The target was a DUF2911 domain-containing protein from the Bacteroidota/Chlorobiota group: MKRITSLLSAFTLFVAFTACAQNQKPSPPASTEFKAGGANIKISYSAPSVKGREIWGKLVPYGEVWRTGANEATVFETDKDIKVEGKTLPAGKYGLFTVPGKDEWVIVFNKTWKQWGAYQYKATDDALRVTVKPAAGEMTETLKIDGATDGVTIKWEKLSVPFKISQ

The starting binder was a nanobody (VHH) of 120 residues: DVQLVESGGGLVQPGGSLRLSCAASGFISSIDAMGWFRQAPGKEREFIGSISWSDGRTFYAVSEKGRFTISRDNSKNTLYLQMNSLRPEDTAVYYCAAGELMEERYADYWGQGTLVTVSS

Backbone model:
Amino acid sequence: MKRITSLLSAFTLFVAFTACAQNQKPSPPASTEFKAGGANIKISYSAPSVKGREIWGKLVPYGEVWRTGANEATVFETDKDIKVEGKTLPAGKYGLFTVPGKDEWVIVFNKTWKQWGAYQYKATDDALRVTVKPAAGEMTETLKIDGATDGVTIKWEKLSVPFKISQ
Amino acid sequence: DVQLVESGGGLVQPGGSLRLSCAASGFISSIDAMGWFRQAPGKEREFIGSISWSDGRTFYAVSEKGRFTISRDNSKNTLYLQMNSLRPEDTAVYYCAAGELMEERYADYWGQGTLVTVSS
Repeated sequence: MKRITSLLSAFTLFVAFTACAQNQKPSPPASTEFKAGGANIKISYSAPSVKGREIWGKLVPYGEVWRTGANEATVFETDKDIKVEGKTLPAGKYGLFTVPGKDEWVIVFNKTWKQWGAYQYKATDDALRVTVKPAAGEMTETLKIDGATDGVTIKWEKLSVPFKISQ
Repeated sequence: DVQLVESGGGLVQPGGSLRLSCAASGFISSIDAMGWFRQAPGKEREFIGSISWSDGRTFYAVSEKGRFTISRDNSKNTLYLQMNSLRPEDTAVYYCAAGELMEERYADYWGQGTLVTVSS
């Protein structure tokens, strides 16, 4: 049990702010749980913020596989077989990767869900790929992945990227 | 902002070892990860590996063959790259990178690089 003294007030406050800020990581963990396609679905991710940066085509390059978040790859779990954009995804746990594009995005469900970033991503482990269209959206400072009965919407900066889920 | 300063580069003979350091300063609380990249002449920048700054877990590129080890010293805000069994094809400028996001080709902060030359 350490009480920080006034001698360390500036440095200790800096350290104390740093210690308190460790519980407020730059890209904190987030999750969403919902029902869609007759299944219980959970999406777990780390949520980066824009912080005045240019996101699409810069921080997140077009045409490259992205972890759909920060730190560990985003994880999508469904307890039953579902259809994503009309194509079957078996029950299970997947890495939810995306390939951003100006006109189209590819939503990728990969069997190797436990990985950091996309550094060990292999296309041969994909269970499903679907192509969707991004839409303009409200400015969303911190990445948010929302679930609803009809699907998922990935929101960050000025884009809203939906994909549909059905039974 | 965060500043990254690499050191430890130089000339080394094939089969030798070299340890690179990267000192981080500034707004360190903005960093979730640090890592190493390299760029050989005429080639694109290549990811070597990264370390999660909060818990010290390391991740290496698929192409990495276990000759390189990433470690850190949190008390000095310093990242290390231990390179063993060096070969002429390891000749490159080695870059330290850090950030909230660190992708295969992007990081929020980059050092200026340190040259490693493996030659007899």

The site was built almost entirely from target loops. On the target, K25, K51 and R53 supplied positive charge around P26, S27 and P48, while L59, V60, W66, A70 and the strand residue W156 offered nonpolar surface. The site also included the aromatic W116 and Y119, the basic R67, and the acidic E64 and E72. Numbering runs sequentially along each chain and follows no antibody scheme.

In the starting design, CDR3 made most of the charge pairs: binder E100 with target K51 and R53, E103 with target R67, R105 with target E64, and D108 with target R53. Binder D32 in CDR1 lay against target P26 and N71, and binder A33, S52 and F59 gathered around target W116. All structures and binding effects described here were computed, and none was measured. Each variant was built on and compared with the best design so far, called the reference.

## Variant 1: S50K

S50K, in CDR2, was predicted to diminish binding. The serine had only grazed target W116, and the lysine variant could not be placed reliably on the target. A residue with little contact does not necessarily have room to grow, and a long, charged side chain may have been hard to accommodate beside the indole ring. The starting design remained the reference.

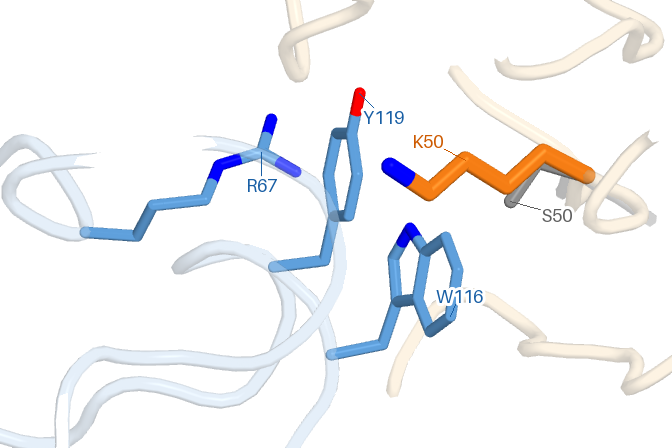
The S50K edit near target R67, W116 and Y119, with the old side chain in gray, the new one in orange and target residues in blue. The close-ups each come from a single predicted structure, whose polar contacts are dashed; the text follows the consensus of the predictions, so the two can differ.

## Variant 2: E103L

The CDR3 edit E103L was predicted to boost binding greatly. The glutamate had formed a hydrogen bond with target W66 and a salt bridge with target R67. Leucine gave these up, settled against target L59 and used its backbone to hydrogen-bond to target Y119. The likely explanation is that these surroundings were largely nonpolar, so the salt bridge had repaid little of the cost of stripping water from a carboxylate.

The change reached beyond the loop. Binder framework residues F37 and F47 gained contact with target Y119 and W116, respectively, although binder V62 left target Q120. Binder D32 gained a salt bridge with target K25 while losing its hydrogen bond to the target S27 backbone and its packing against N71. E103L was carried forward in the new reference.

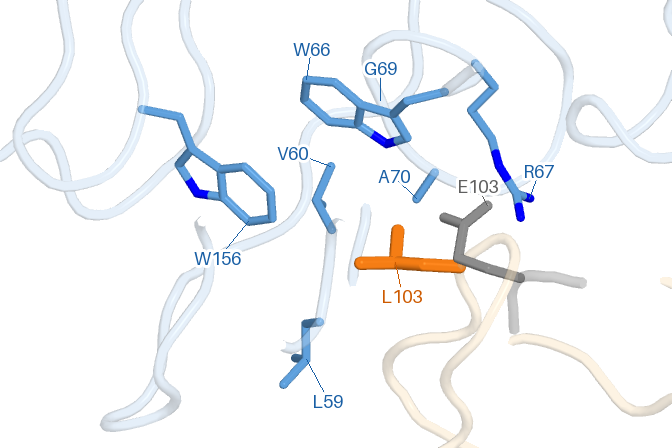
The E103L edit among target L59, V60, W66, R67 and W156.

## Variant 3: S52G, S54G and Y106L

Together, S52G and S54G in CDR2 and Y106L in CDR3 were predicted to diminish binding sharply. Both serines had lain just within reach of target K25, and the tyrosine had rested on target L59. No dependable model of the new complex emerged. The glycines may have made CDR2 too flexible, or leucine may have covered L59 less well than an aromatic ring, but the effects could not be separated. None of the edits was kept.

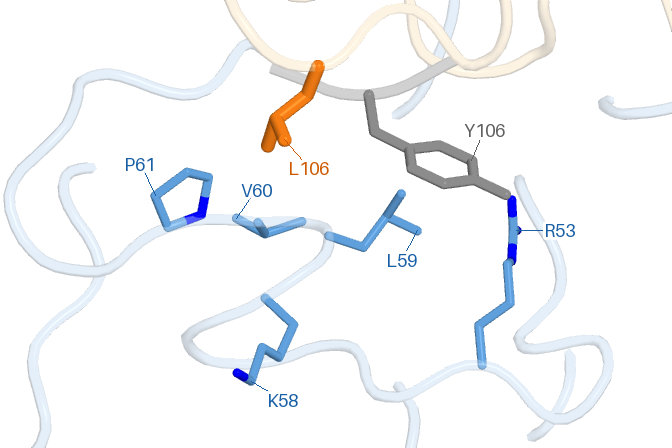
The Y106L edit beside target K58, L59, V60 and P61.

## Variant 4: E104R

Reversing a CDR3 charge with E104R greatly diminished predicted binding. In the reference, the glutamate had nestled against target W66, R67 and A118, hydrogen-bonded to the backbones of R67 and A118, and formed a salt bridge with R67. Arginine instead reached the backbones of target K58 and L59, while its own backbone bonded to target R67 and Y119.

The nanobody shifted, gaining backbone hydrogen bonds through its L101 and M102 but losing the salt bridge from D32 to target K25 and the packing of E100 against target P26. In this loop, the new contacts apparently did not make up for displacing a well-seated acid. The reference was unchanged.

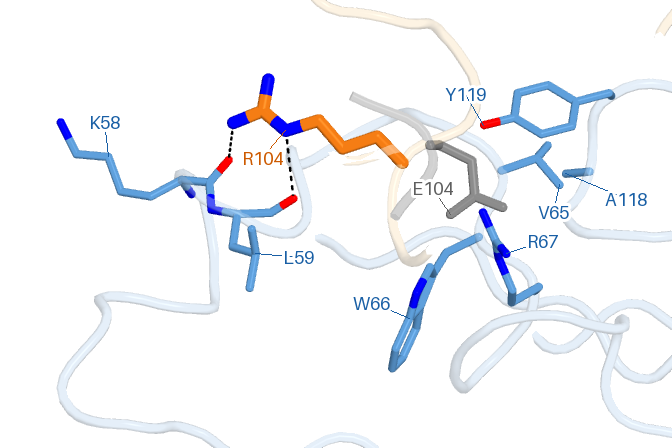
The E104R edit with target K58, L59, W66, R67, A118 and Y119.

## Variant 5: F59L, L103Y and D108S

The combination of F59L in CDR2 with L103Y and D108S in CDR3 was predicted to diminish binding by a wide margin. Binder F59 had leaned on target E72 and W116, L103 had touched target L59, and D108 had paired with target R53. The variant had no well-defined position on the target and was set aside. It had lost an aromatic ring beside W116, gained bulk and a hydroxyl at a nonpolar contact, and given up a paired charge, any of which could have contributed.

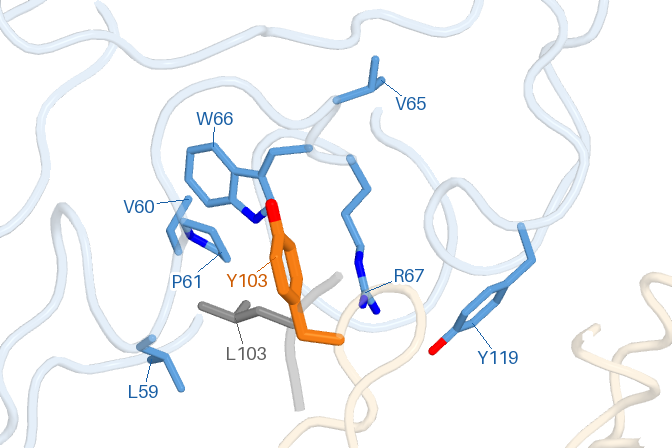
The L103Y edit near target L59, V60, W66, R67 and Y119.

## Variant 6: L103S

On its own, L103S was predicted to diminish binding strongly. The leucine had supplied side-chain packing against target L59 and a backbone hydrogen bond to target Y119, whereas the serine variant gave no trustworthy binding geometry. Serine can in principle make the same backbone bond, so the loss pointed to the missing nonpolar side chain. Leucine stayed.

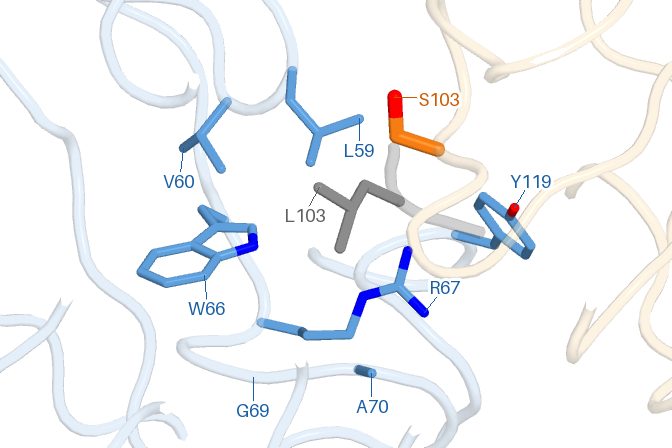
The L103S edit with target L59, V60, W66, A70 and Y119.

## Variant 7: L103K

L103K brought a large drop in predicted binding. Where leucine had lain against target L59, no contacts could be assigned to lysine with confidence. Lysine has a long aliphatic stem, but its charged tip is costly to bury. With glutamate, serine and lysine all ranking well below leucine, this position appeared to need uncharged, hydrophobic bulk, and the reference kept L103.

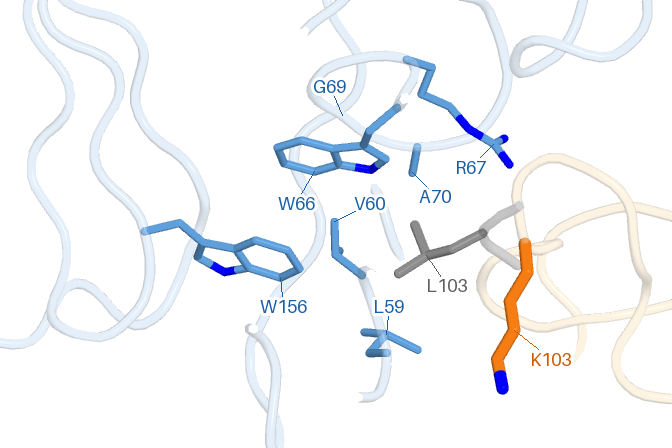
The L103K edit among target L59, V60, W66, R67 and W156.

## Variant 8: D108G

D108G, near the end of CDR3, was predicted to diminish binding severely. The aspartate had formed a salt bridge with target R53, and without it the placement of the nanobody became uncertain. That charge pair may have anchored the base of the loop. Glycine also loosens the backbone, however, so part of the cost could have come from the loop's shape. The edit was dropped.

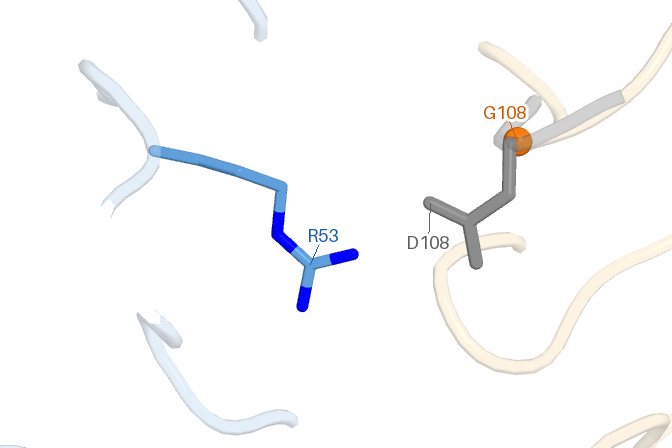
The D108G edit opposite target R53, with the variant overlaid on the reference pose.

## Variant 9: E100Y, Y106F and D108E

With E100Y, Y106F and D108E, all in CDR3, predicted binding was greatly diminished. Binder E100 had touched target P26 and paired with target K51, Y106 had rested on target L59, and D108 had paired with target R53. The new complex was too uncertain to read contacts from. E100Y was the most drastic change, exchanging a charge for a large ring, but even the extra methylene of D108E could have misaligned a salt bridge. No single edit could be blamed, and none was retained.

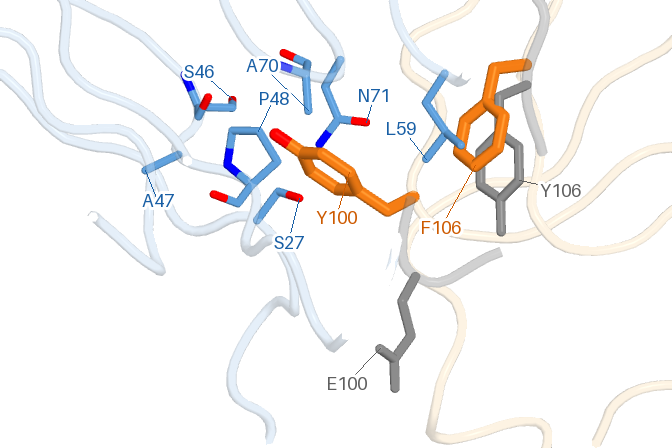
The E100Y and Y106F edits overlaid on the reference pose, near target S27, P48, L59 and N71.

## Variant 10: R57N, L101I and D108R

R57N in CDR2, made with L101I and D108R in CDR3, was predicted to diminish binding heavily. Binder R57 had formed a salt bridge with target E72 while sitting close to the like charge of target K25. Binder L101 and D108 had both engaged target R53, through packing and charge pairing, respectively. The variant found no convincing pose. Repulsion between the new R108 and target R53 was a plausible cause, though the other edits may have shared in the loss. The reference stood.

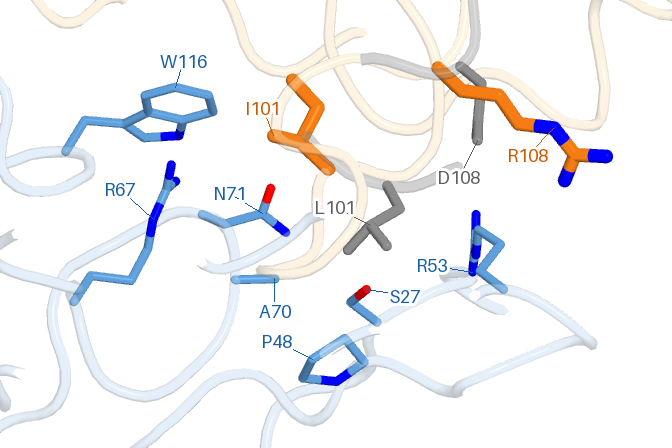
The L101I and D108R edits overlaid on the reference pose, with target P48, R53, R67 and A70.

## Variant 11: L103E, E104R and R105G

The consecutive CDR3 edits L103E, E104R and R105G were predicted to diminish binding greatly. They removed the leucine that touched target L59, the glutamate paired with target R67, and the arginine that lay along target P61 and E64 and paired with the latter. No reliable structure showed what replaced these contacts. The result agreed with the earlier single-edit comparisons at binder positions 103 and 104, which left the cost of R105G itself unknown. All three edits were discarded.

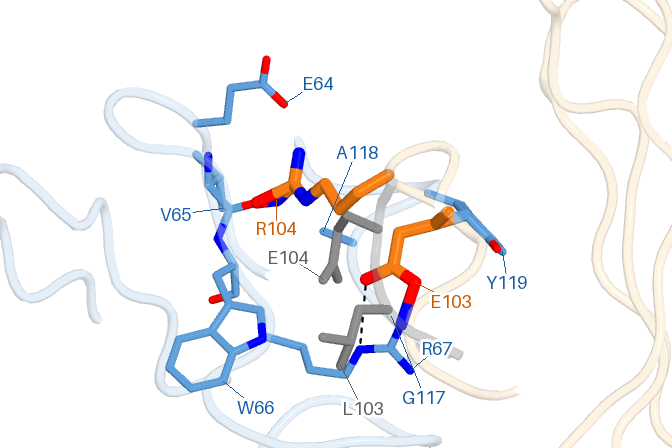
The L103E and E104R edits near target E64, W66, R67, A118 and Y119.

## Variant 12: M102L, E104R and Y106T

The CDR3 edits M102L, E104R and Y106T were together predicted to boost binding. Methionine had rested against target W116, whereas L102 hydrogen-bonded through its backbone to target R67 and Y119. R104 gave up the glutamate's close contacts and only skimmed target V65, A118 and Y119. T106 kept the tyrosine's contact with target L59, and added packing against target P61 and a hydrogen bond to the L59 backbone.

The pose shifted as well. Binder D32 traded its salt bridge with target K25 for hydrogen bonds to target S27 and packing against N71. Binder F37 left target Y119, and F47 left target W116.

E104R had been very costly alone, so its effect evidently depended on its neighbours. They may have reseated the loop so that target R67 was served by binder backbone and no longer needed an acid, but no single edit could be credited. All three were carried forward with E103L as the new reference.

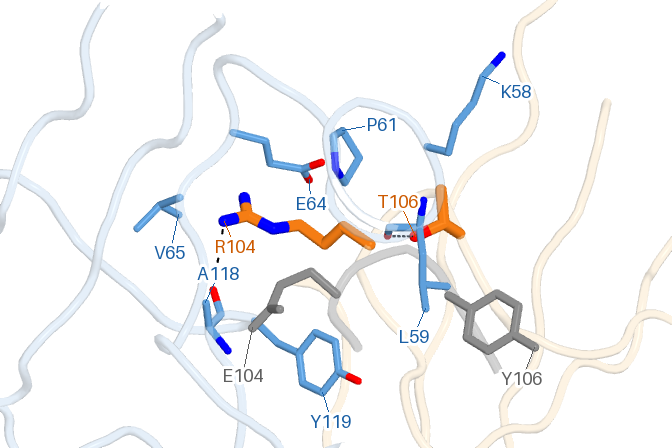
The E104R and Y106T edits with target L59, P61, V65, A118 and Y119.

## Variant 13: L102F, L103S and R105T

L102F, L103S and R105T in CDR3 were predicted to diminish binding sharply. F102 kept the backbone hydrogen bond to target R67 but not the one to target Y119, which bonded to the S103 backbone instead. Serine lost the packing that L103 had made against target V60 and W66 in this reference, and T105 merely brushed target E64, where arginine had formed a salt bridge. Binder S50 and F59 also came away from target Y119, and V62 from target Q120. Variant 6 made L103S a likely contributor, although it had been tested in a different loop. The edits were not kept.

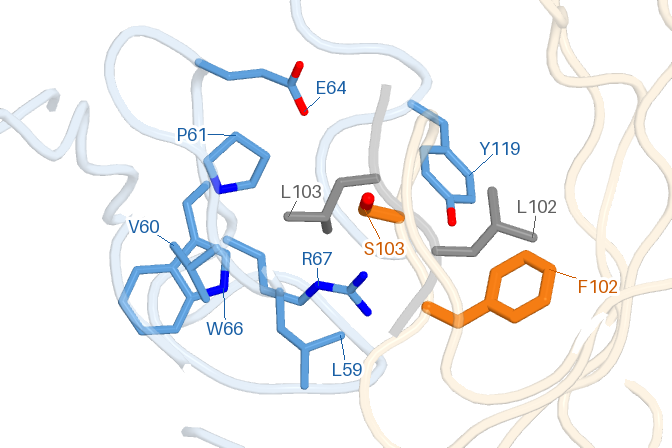
The L102F and L103S edits among target V60, E64, W66, R67 and Y119.

## Variant 14: L101I

L101I, in CDR3, greatly diminished predicted binding. Leucine had fitted among target P48, L59, A70 and W156, and isoleucine kept all of these except A70. Farther away, the backbone of binder Y60 lost its hydrogen bond to target Q120. Moving the branch closer to the backbone may have spoiled the fit in a snug pocket, but these modest contact changes did not fully explain so large a drop. Leucine was retained.

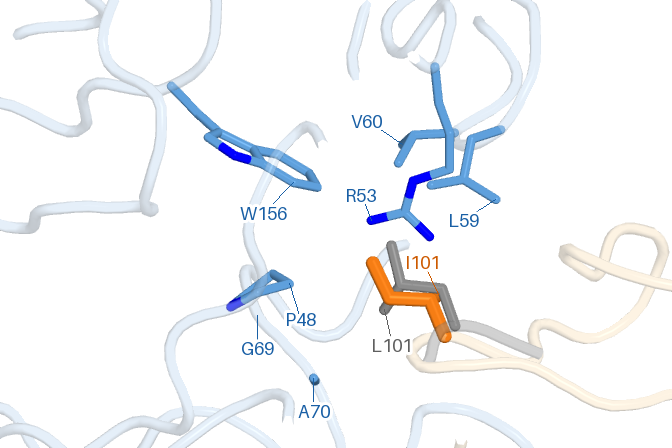
The L101I edit surrounded by target P48, L59, A70 and W156.

## Variant 15: R57K

The CDR2 edit R57K was predicted to leave binding about the same. Arginine had formed a salt bridge with target E72, while lysine made no persistent contact with the target. The bridge therefore seemed to contribute little, as is common for charge pairs exposed to water, although the edit did not test removing the positive charge. The reference kept arginine.

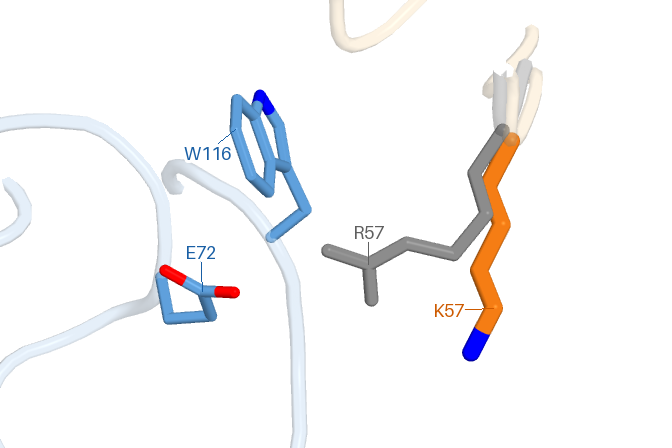
The R57K edit near target E72 and W116.

## Variant 16: E100R

E100R, in CDR3, was predicted to diminish binding strongly. The glutamate had lain against target P26, S27 and P48, hydrogen-bonded to S27 and the S49 backbone, and formed salt bridges with K51 and R53. With arginine, the nanobody could not be positioned with any certainty. This part of the target appeared well arranged to receive a carboxylate and would probably repel a larger, positive side chain. The edit was not adopted.

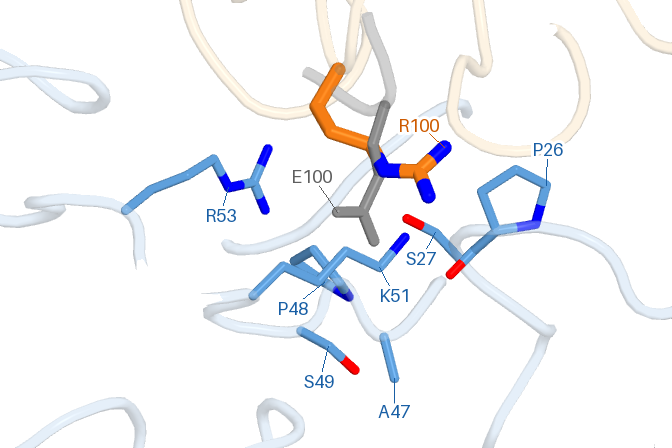
The E100R edit overlaid on the reference pose, with target P26, S27, S49, K51 and R53.

## The final design

The best design overall was variant 12, carrying M102L, E103L, E104R and Y106T: DVQLVESGGGLVQPGGSLRLSCAASGFISSIDAMGWFRQAPGKEREFIGSISWSDGRTFYAVSEKGRFTISRDNSKNTLYLQMNSLRPEDTAVYYCAAGELLLRRTADYWGQGTLVTVSS

Its interface was modelled with confidence, and its predicted binding was far better than that of the starting design.

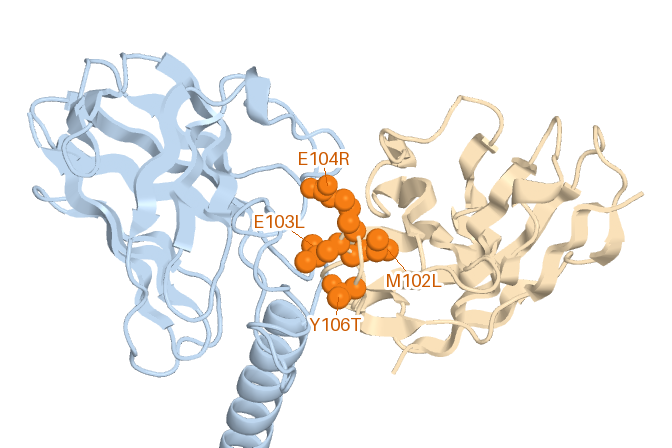
The whole final complex, with the target in pale blue, the binder in pale orange and the side chains that differ from the start as orange spheres.

## What the target wanted from a binder

The predictions favored a CDR3 with a hydrophobic centre flanked by acids. Binder L101 fitted among target P48, L59, A70 and W156, and L103 covered target V60 and W66. On either side, binder E100 engaged target S27, K51 and R53, and D108 paired with target R53. Single edits supported each of these four positions.

Other preferences rested on combined edits and modelled contacts. The backbone of binder L102 bonded to target R67 and Y119, R105 paired with target E64, and T106 offered both packing and a hydrogen bond at target L59. Outside CDR3, binder D32 hydrogen-bonded to target S27 and N71, while the small A33, S50 and S52 and the aromatic F47 and F59 accommodated target W116 and Y119. Binder position 57 accepted either arginine or lysine.

The predictions argued against a charged or small polar residue at binder position 103, isoleucine at 101, arginine at 100, glycine at 108 and lysine at 50. Arginine at 104 appeared in a favored design only alongside L102 and T106, so those three residues were best treated as a set.